Side-chain swaps in a minibinder against a phosphoesterase

Target phosphoesterase: MKNAKKGLPHDDPGNRCQRPDRPIGVISDTHGLLRPEALTLLEGCELILHLGDVGSRDQDAAILERLGELAPMVAVRGNIDTAPWADSLPMTHDFTINGWRLHLVHILAEFDPATPCDAVLHGHSHKPRNEWQDGKLLFNPGAAGKRRFRLPITLGKLWADERGLRGAILHLPL

Starting minibinder: MTRSEKIEWIADGIEMIHDDPSILGAEGGPLTSYERAEIFRAAVRFLRENPGASDDEIDDAVLAAAREVRAQ

The two are predicted to dock like this:
Amino acid sequence: MKNAKKGLPHDDPGNRCQRPDRPIGVISDTHGLLRPEALTLLEGCELILHLGDVGSRDQDAAILERLGELAPMVAVRGNIDTAPWADSLPMTHDFTINGWRLHLVHILAEFDPATPCDAVLHGHSHKPRNEWQDGKLLFNPGAAGKRRFRLPITLGKLWADERGLRGAILHLPL
Amino acid sequence: MTRSEKIEWIADGIEMIHDDPSILGAEGGPLTSYERAEIFRAAVRFLRENPGASDDEIDDAVLAAAREVRAQ
């Protein structure tokens, strides 16, 4: 049965997706900067995931609010998310879309490899990653905010449907 | 960035190197506690001496400090 996510328990925002053929937007490491080019690339996504390091200032909560205007969203806490508004961000998050189990964690080293999942979505390194290892997709969208160590400015899209679990890395058109 | 934001920038950069030492361009494992402290001190000294440093200049200083610490 394809696209049978309607009617699943609503304790997980990811299980609320109604159109599994639309991509999941994956953004990370904004560090207080939400670029307009990122918003353009994320238009039309069914769900948006922020993999942490949203920003350290009180006003940086607005980044999650703005992303939430585009689509339902989930965020996990990164190491710089230290302002009081970030206290509600979980360190990890698990959910299932069309039978694909996704695990979100900001720092890959904190991932427990015994965790049952099909994909580990992570950030922190600012290095885009889209590769299968030991039967799991390791996916880092890269950093969408300010440039670190001359690394590219990117975000990701993820499709989870009957054709499989597939990711793409998109460079922001700066 | 404010000064406190630049300090956080430095700390996060050191964590990035600790978790992915290939940023240094040479073989080596995660940073030791001693190495992390020495890199932090050097980067903060750079910031004190260069208060107008750009984000990229701060990152260059962190990398230089890390390479120097590992070269002893």

All structures and binding effects described here were computed rather than measured.

The E5L mutant was predicted to associate with the target about as readily as the starting design, which remained the current lead. Neither glutamate nor leucine at this position in binder helix 1 made steady contact with the target, so there was apparently little to lose or gain.

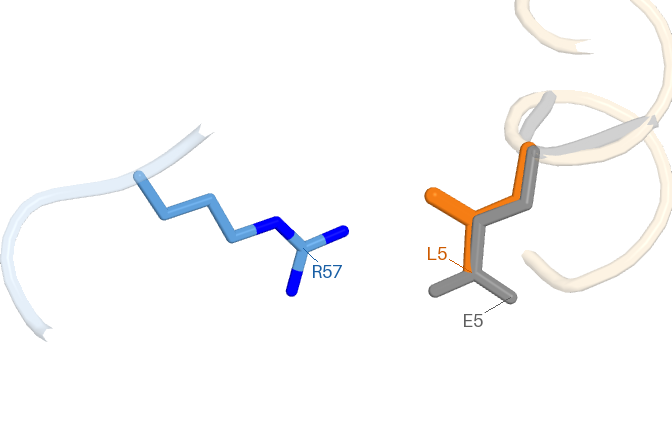
E5L and target Arg57, with the old binder laid onto the new pose, the old side chain gray, the new one orange and the target blue. Dashes in these pictures mark polar contacts in a single prediction; the text goes by what most predictions agree on, which may be fewer bonds.

As a result of E15D and S33R, predicted affinity rose, and this mutant became the current lead. Binder residue 15, in helix 1, only grazed target His124 before and after, while residue 33, in helix 2, had no lasting target contact in either form. These contacts neither explained the gain nor singled out a swap.

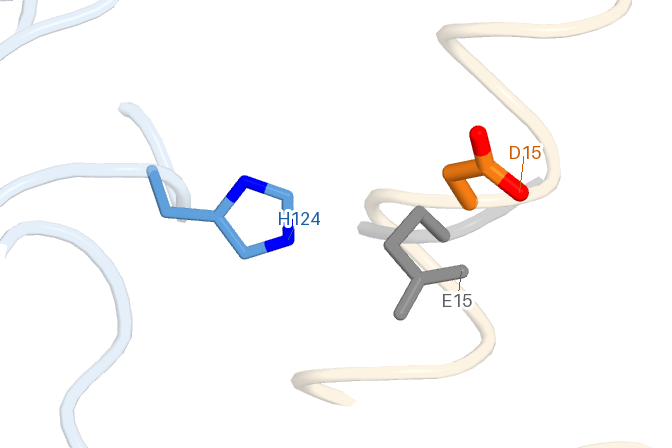
E15D beside target His124.

Following D12F and D15N, the modelled complex was less stable, and neither swap was kept. In binder helix 1, Phe12 lay against target Ile80 and removed a like-charge encounter with target Asp53, but gave up the salt bridge to target Arg148. Binder Asn15 still just brushed target His124. The lost bridge may have mattered, though neither swap was tested alone.

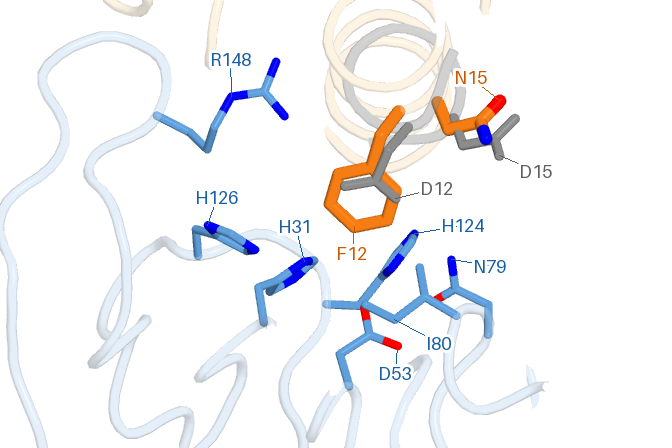
D12F and D15N among target Asp53, Ile80, His124 and Arg148.

The D19H mutant was predicted to associate more readily and took over as the current lead. In binder helix 1, Asp19 had touched and hydrogen-bonded to target His124. Histidine dropped that bond but rested against both His124 and target Ile107, while binder Asp15 now packed against His124 and hydrogen-bonded to it. The ring probably added useful nonpolar contact while its neighbour supplied the polar one.

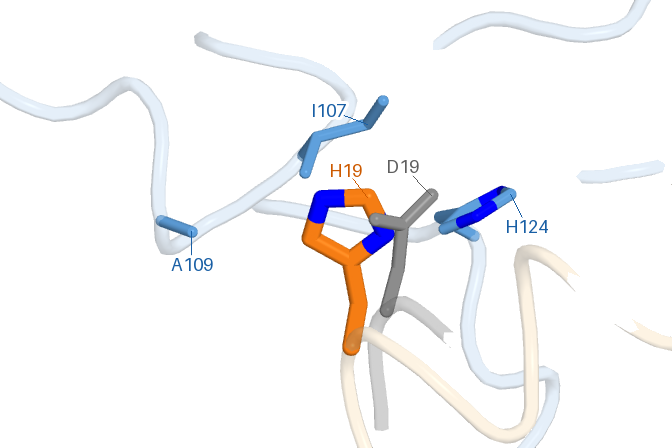
D19H with target Ile107, Ala109 and His124.

With E5T and D20R, much predicted affinity was lost, and the current lead stood. Binder residue 5 gave up only a glancing contact with target Arg57. In the loop after helix 1, binder Asp20 had rested on target Ser125, whereas Arg20 lay against target Lys127, and binder Ser22 lost a hydrogen bond to that lysine. Repulsion between the positive side chains was a plausible contributor.

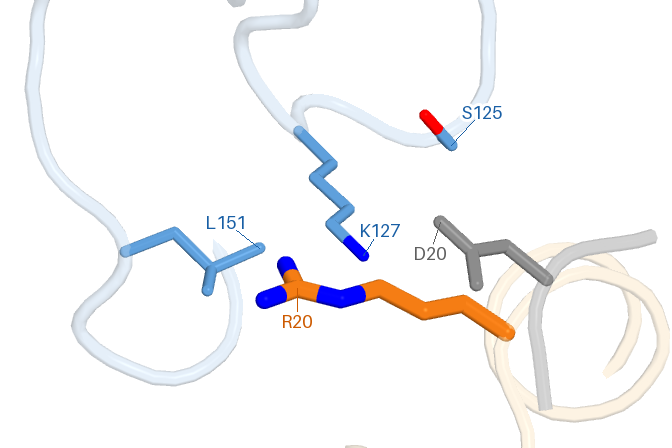
D20R with target Ser125, Lys127 and Leu151.

After D20N, the computed complex was about equally stable, so the binder kept Asp20. The neutral amide hydrogen-bonded to the backbone of target Ser125 and touched target Lys127, and binder Ile23 reached target Leu151. However, binder Ser22 lost a hydrogen bond to Lys127, and the changes may have cancelled out.

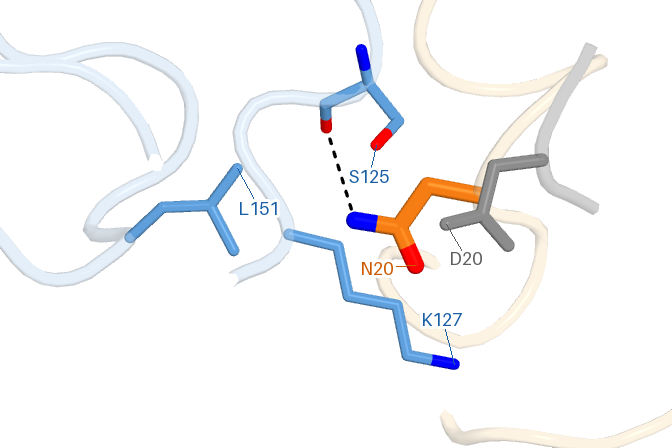
D20N with target Ser125, Lys127 and Leu151.

The D12E mutant associated more readily in the prediction and became the current lead. Binder Glu12 kept the hydrogen bond that Asp12 had by then formed with target Asn79, and stayed near target Asp53, but lost the contact with target Ile80 and the salt bridge to target Arg148. Binder Met16 gained contact with target Ser125. The longer acid perhaps let helix 1 settle better, since its own contacts did not explain the improvement.

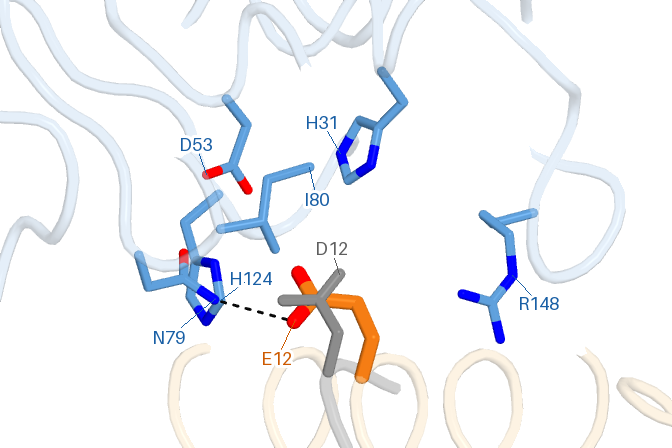
D12E among target Asp53, Asn79, Ile80 and Arg148.

As a result of M16Q and L63V, predicted affinity fell sharply, and both were discarded. In binder helix 1, Met16 had nestled among target Ser125, His126, Arg148 and Phe149. Glutamine hydrogen-bonded to the Ser125 backbone but no longer touched Arg148, and binder Glu12 and Asp15 also lost contacts. In helix 3, binder Val63 still met target Phe149. Both swaps removed nonpolar surface around that ring, so either could have contributed.

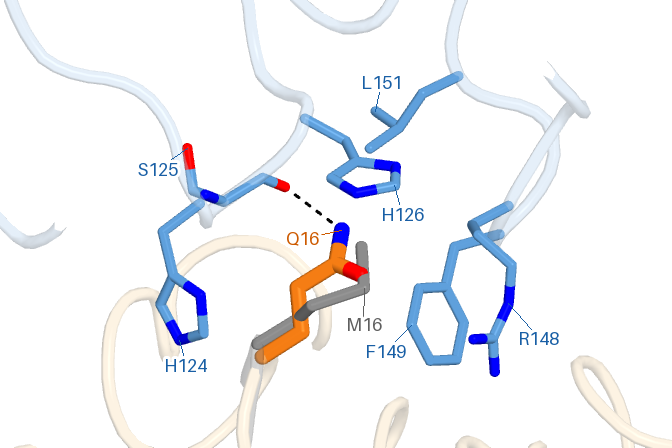
M16Q among target Ser125, His126, Arg148 and Phe149.

Following D15G and S22Q, the modelled complex was far less stable than with the current lead. Binder Gly15 had no side chain to hydrogen-bond to target His124, and glycine also tends to weaken helices. In the binder loop, Gln22 still hydrogen-bonded to target Lys127 but lacked the backbone bond seen with serine. Binder Glu12 switched from target Asn79 to Arg148. The cost could not be divided between the swaps.

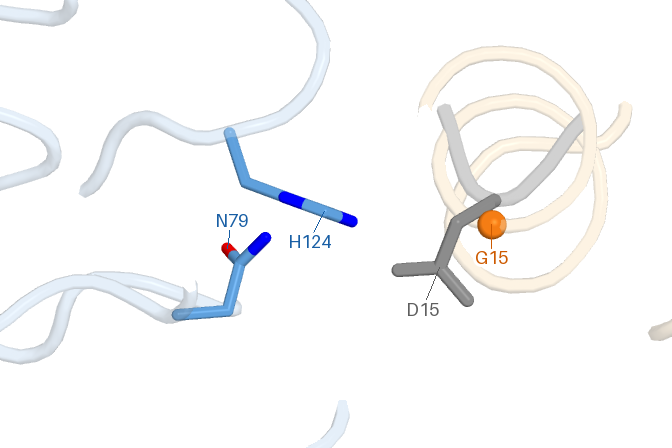
D15G with target Asn79 and His124.

The D20S mutant was predicted to associate less readily than the current lead. Where binder Asp20 had leaned on target Ser125, serine only skimmed that residue and target Lys127. Since neutral asparagine had been tolerated, reduced reach seemed a likelier cause than lost charge.

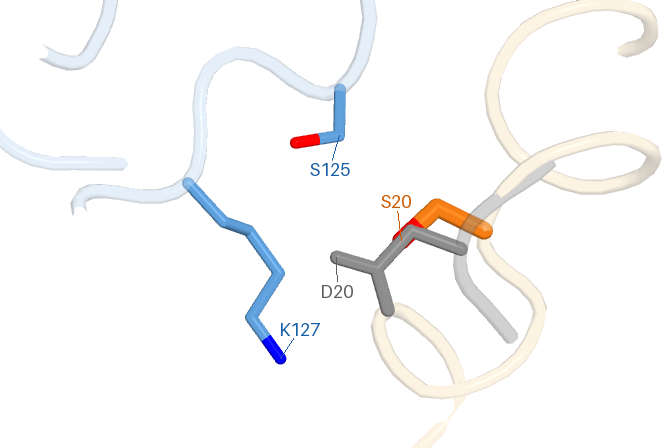
D20S with target Ser125 and Lys127.

With H19I and D20W, computed affinity dropped steeply, and the pair was set aside. Binder Ile19 touched target Ser125 in place of Ile107 and His124, while binder Trp20 lay on target Lys127 and Leu151. Binder Glu12 changed partners, and binder Asp15 and Met16 lost packing against target His124 and Ser125, respectively. Together, the hydrophobic replacements appeared to shift helix 1 from its seat.

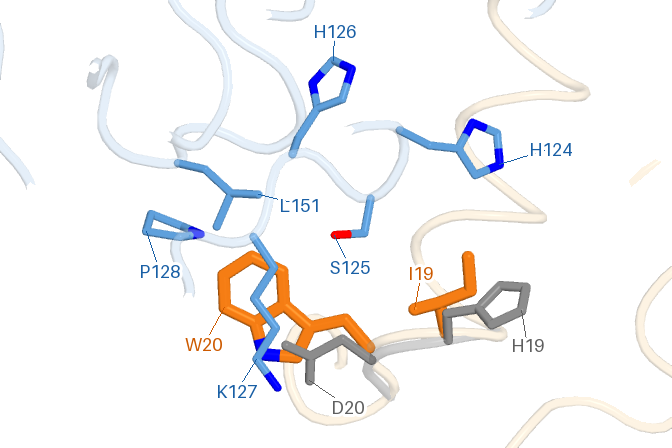
H19I and D20W with target His124, Ser125, Lys127 and Leu151, the old binder laid onto the new pose.

Following D59R and L63K, both in binder helix 3, the complex was predicted to be far less stable, and the current lead stayed. Binder Asp59 had formed a salt bridge with target Arg148 and a hydrogen bond to the backbone of target Phe149, a residue that binder Leu63 also touched. The mutant could not be placed reliably, leaving its contacts unknown, but added positive charge would probably be unwelcome beside target Arg147, Arg148 and Arg150.

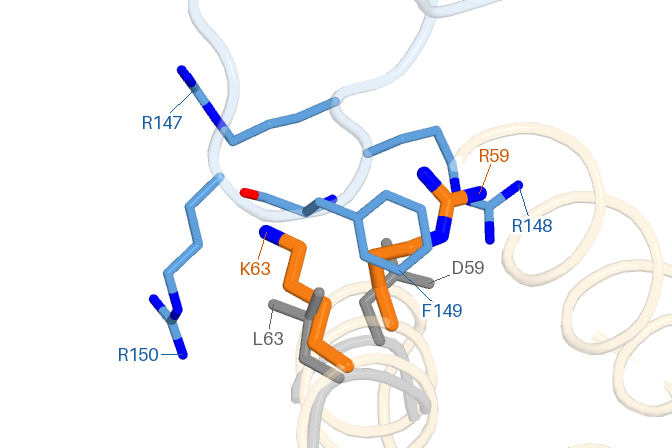
D59R and L63K laid onto the earlier design's pose, with target Arg147, Arg148, Phe149 and Arg150.

The mutant carrying L63V alone was predicted to associate far less readily than the current lead. Both binder side chains touched target Phe149, so the contacts did not explain so large a loss. Shorter, beta-branched valine may cover the ring less well, and it is less suited to a helix. This swap could therefore have accounted for much of the earlier loss alongside M16Q.

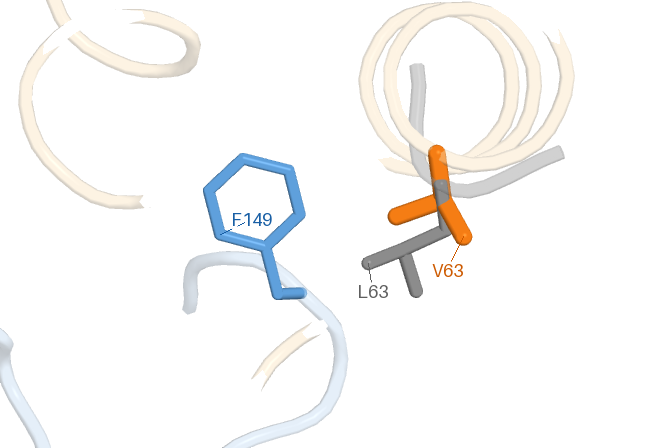
L63V beside target Phe149.

As a result of E12Y and D59A, a great deal of predicted affinity was lost, and neither was retained. The binder gave up the carboxylates that had engaged target Asn79 from helix 1 and target Arg148 and the Phe149 backbone from helix 3. The new pose was too uncertain to interpret. Both mutants lacking binder Asp59 fared this way, suggesting an anchoring role, but each carried a second swap.

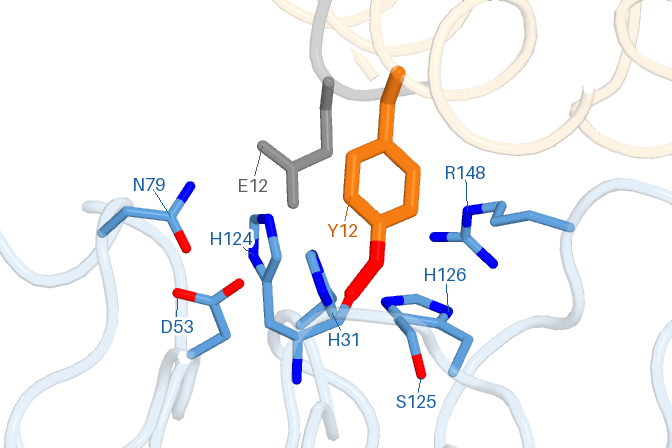
E12Y among target His31, Asp53, Asn79 and Arg148.

After I23V, the modelled complex was less stable, so isoleucine stayed. From the binder loop, Ile23 had reached target Phe149, whereas valine, a carbon smaller, held no steady target contact. Binder Glu12 also traded its hydrogen bond to target Asn79 for a salt bridge to target Arg148. Poorer burial of the phenylalanine was the simplest reading.

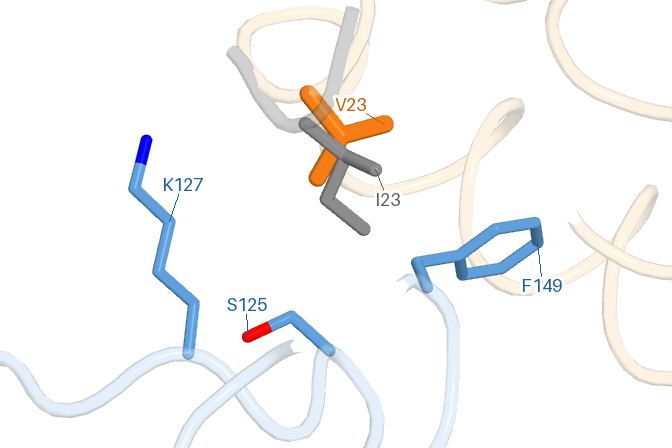
I23V with target Ser125, Lys127 and Phe149.

The M16I mutant was predicted to associate much less readily than the current lead. Binder Ile16 still met target Ser125, His126 and Phe149 but, like glutamine, missed Arg148. Binder Glu12 again lost its bond to target Asn79, and binder Asp15 its packing against target His124. Hydrophobicity alone seemed insufficient at a site that suited methionine's long, flexible chain.

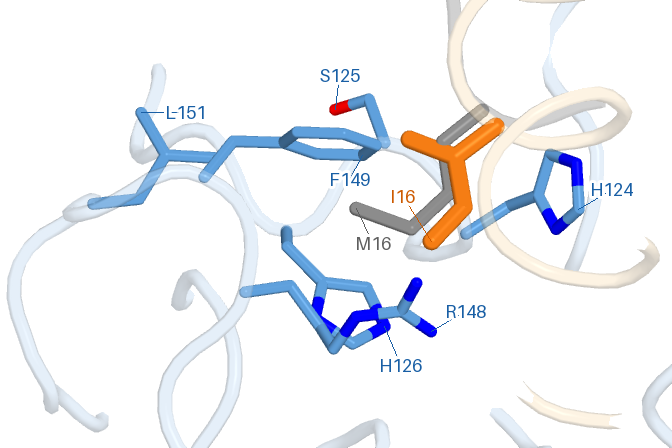
M16I among target Ser125, His126, Arg148 and Phe149.

With W9T, predicted affinity declined, and the swap was not kept. In binder helix 1, threonine preserved the backbone hydrogen bond to target Arg148 but lost tryptophan's packing against target Lys146 and Arg148. A broad indole can lie along such long basic side chains, and threonine was presumably too small to do so.

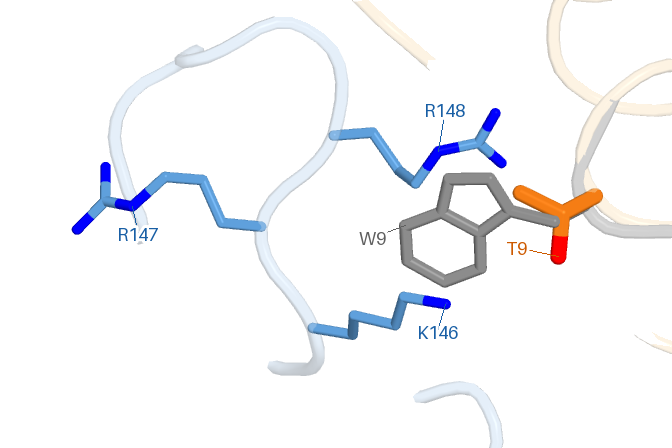
W9T with target Lys146, Arg147 and Arg148.

The best design overall carried D12E, E15D, D19H and S33R. It had a confidently modelled interface and was predicted to bind far better than the starting design.

Final minibinder: MTRSEKIEWIAEGIDMIHHDPSILGAEGGPLTRYERAEIFRAAVRFLRENPGASDDEIDDAVLAAAREVRAQ

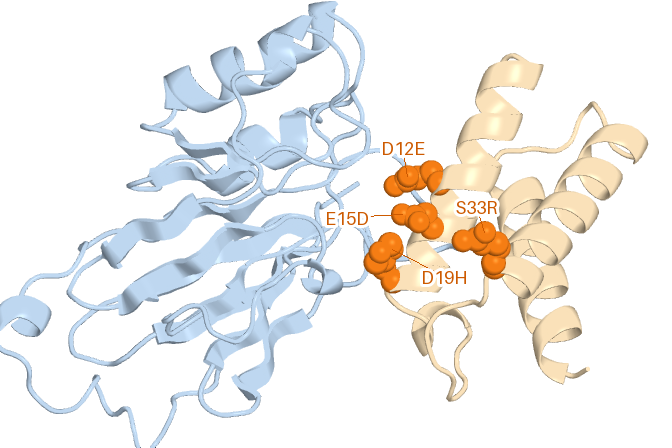
The whole final complex, with the target pale blue, the binder pale orange and the side chains that differ from the start as orange spheres.

Taken together, the predictions favored a binder that enclosed target Phe149 in nonpolar side chains of sufficient reach: Met16, Ile23 and Leu63, joined by the untested Ile17 and Val62. Against the target's neighbouring basic residues, they favored a large aromatic at binder position 9 and, less directly shown, acids at 59 and 60 paired with target Arg148 and Arg150. Along helix 1, the preferred set was Glu12 toward target Asn79, Asp15 toward target His124, and His19 against target Ile107 and His124. In the binder loop, aspartate or asparagine suited position 20, while Ser22 hydrogen-bonded to target Lys127.

The predictions argued against shrinking binder residues 9, 20, 23 or 63, or putting a beta-branched side chain at 16. On the weaker evidence of paired swaps, they also disfavored aromatics at 12, glycine at 15, bulky hydrophobic residues at 19 and 20, and positive charges facing target Lys127 or the arginines around target Phe149.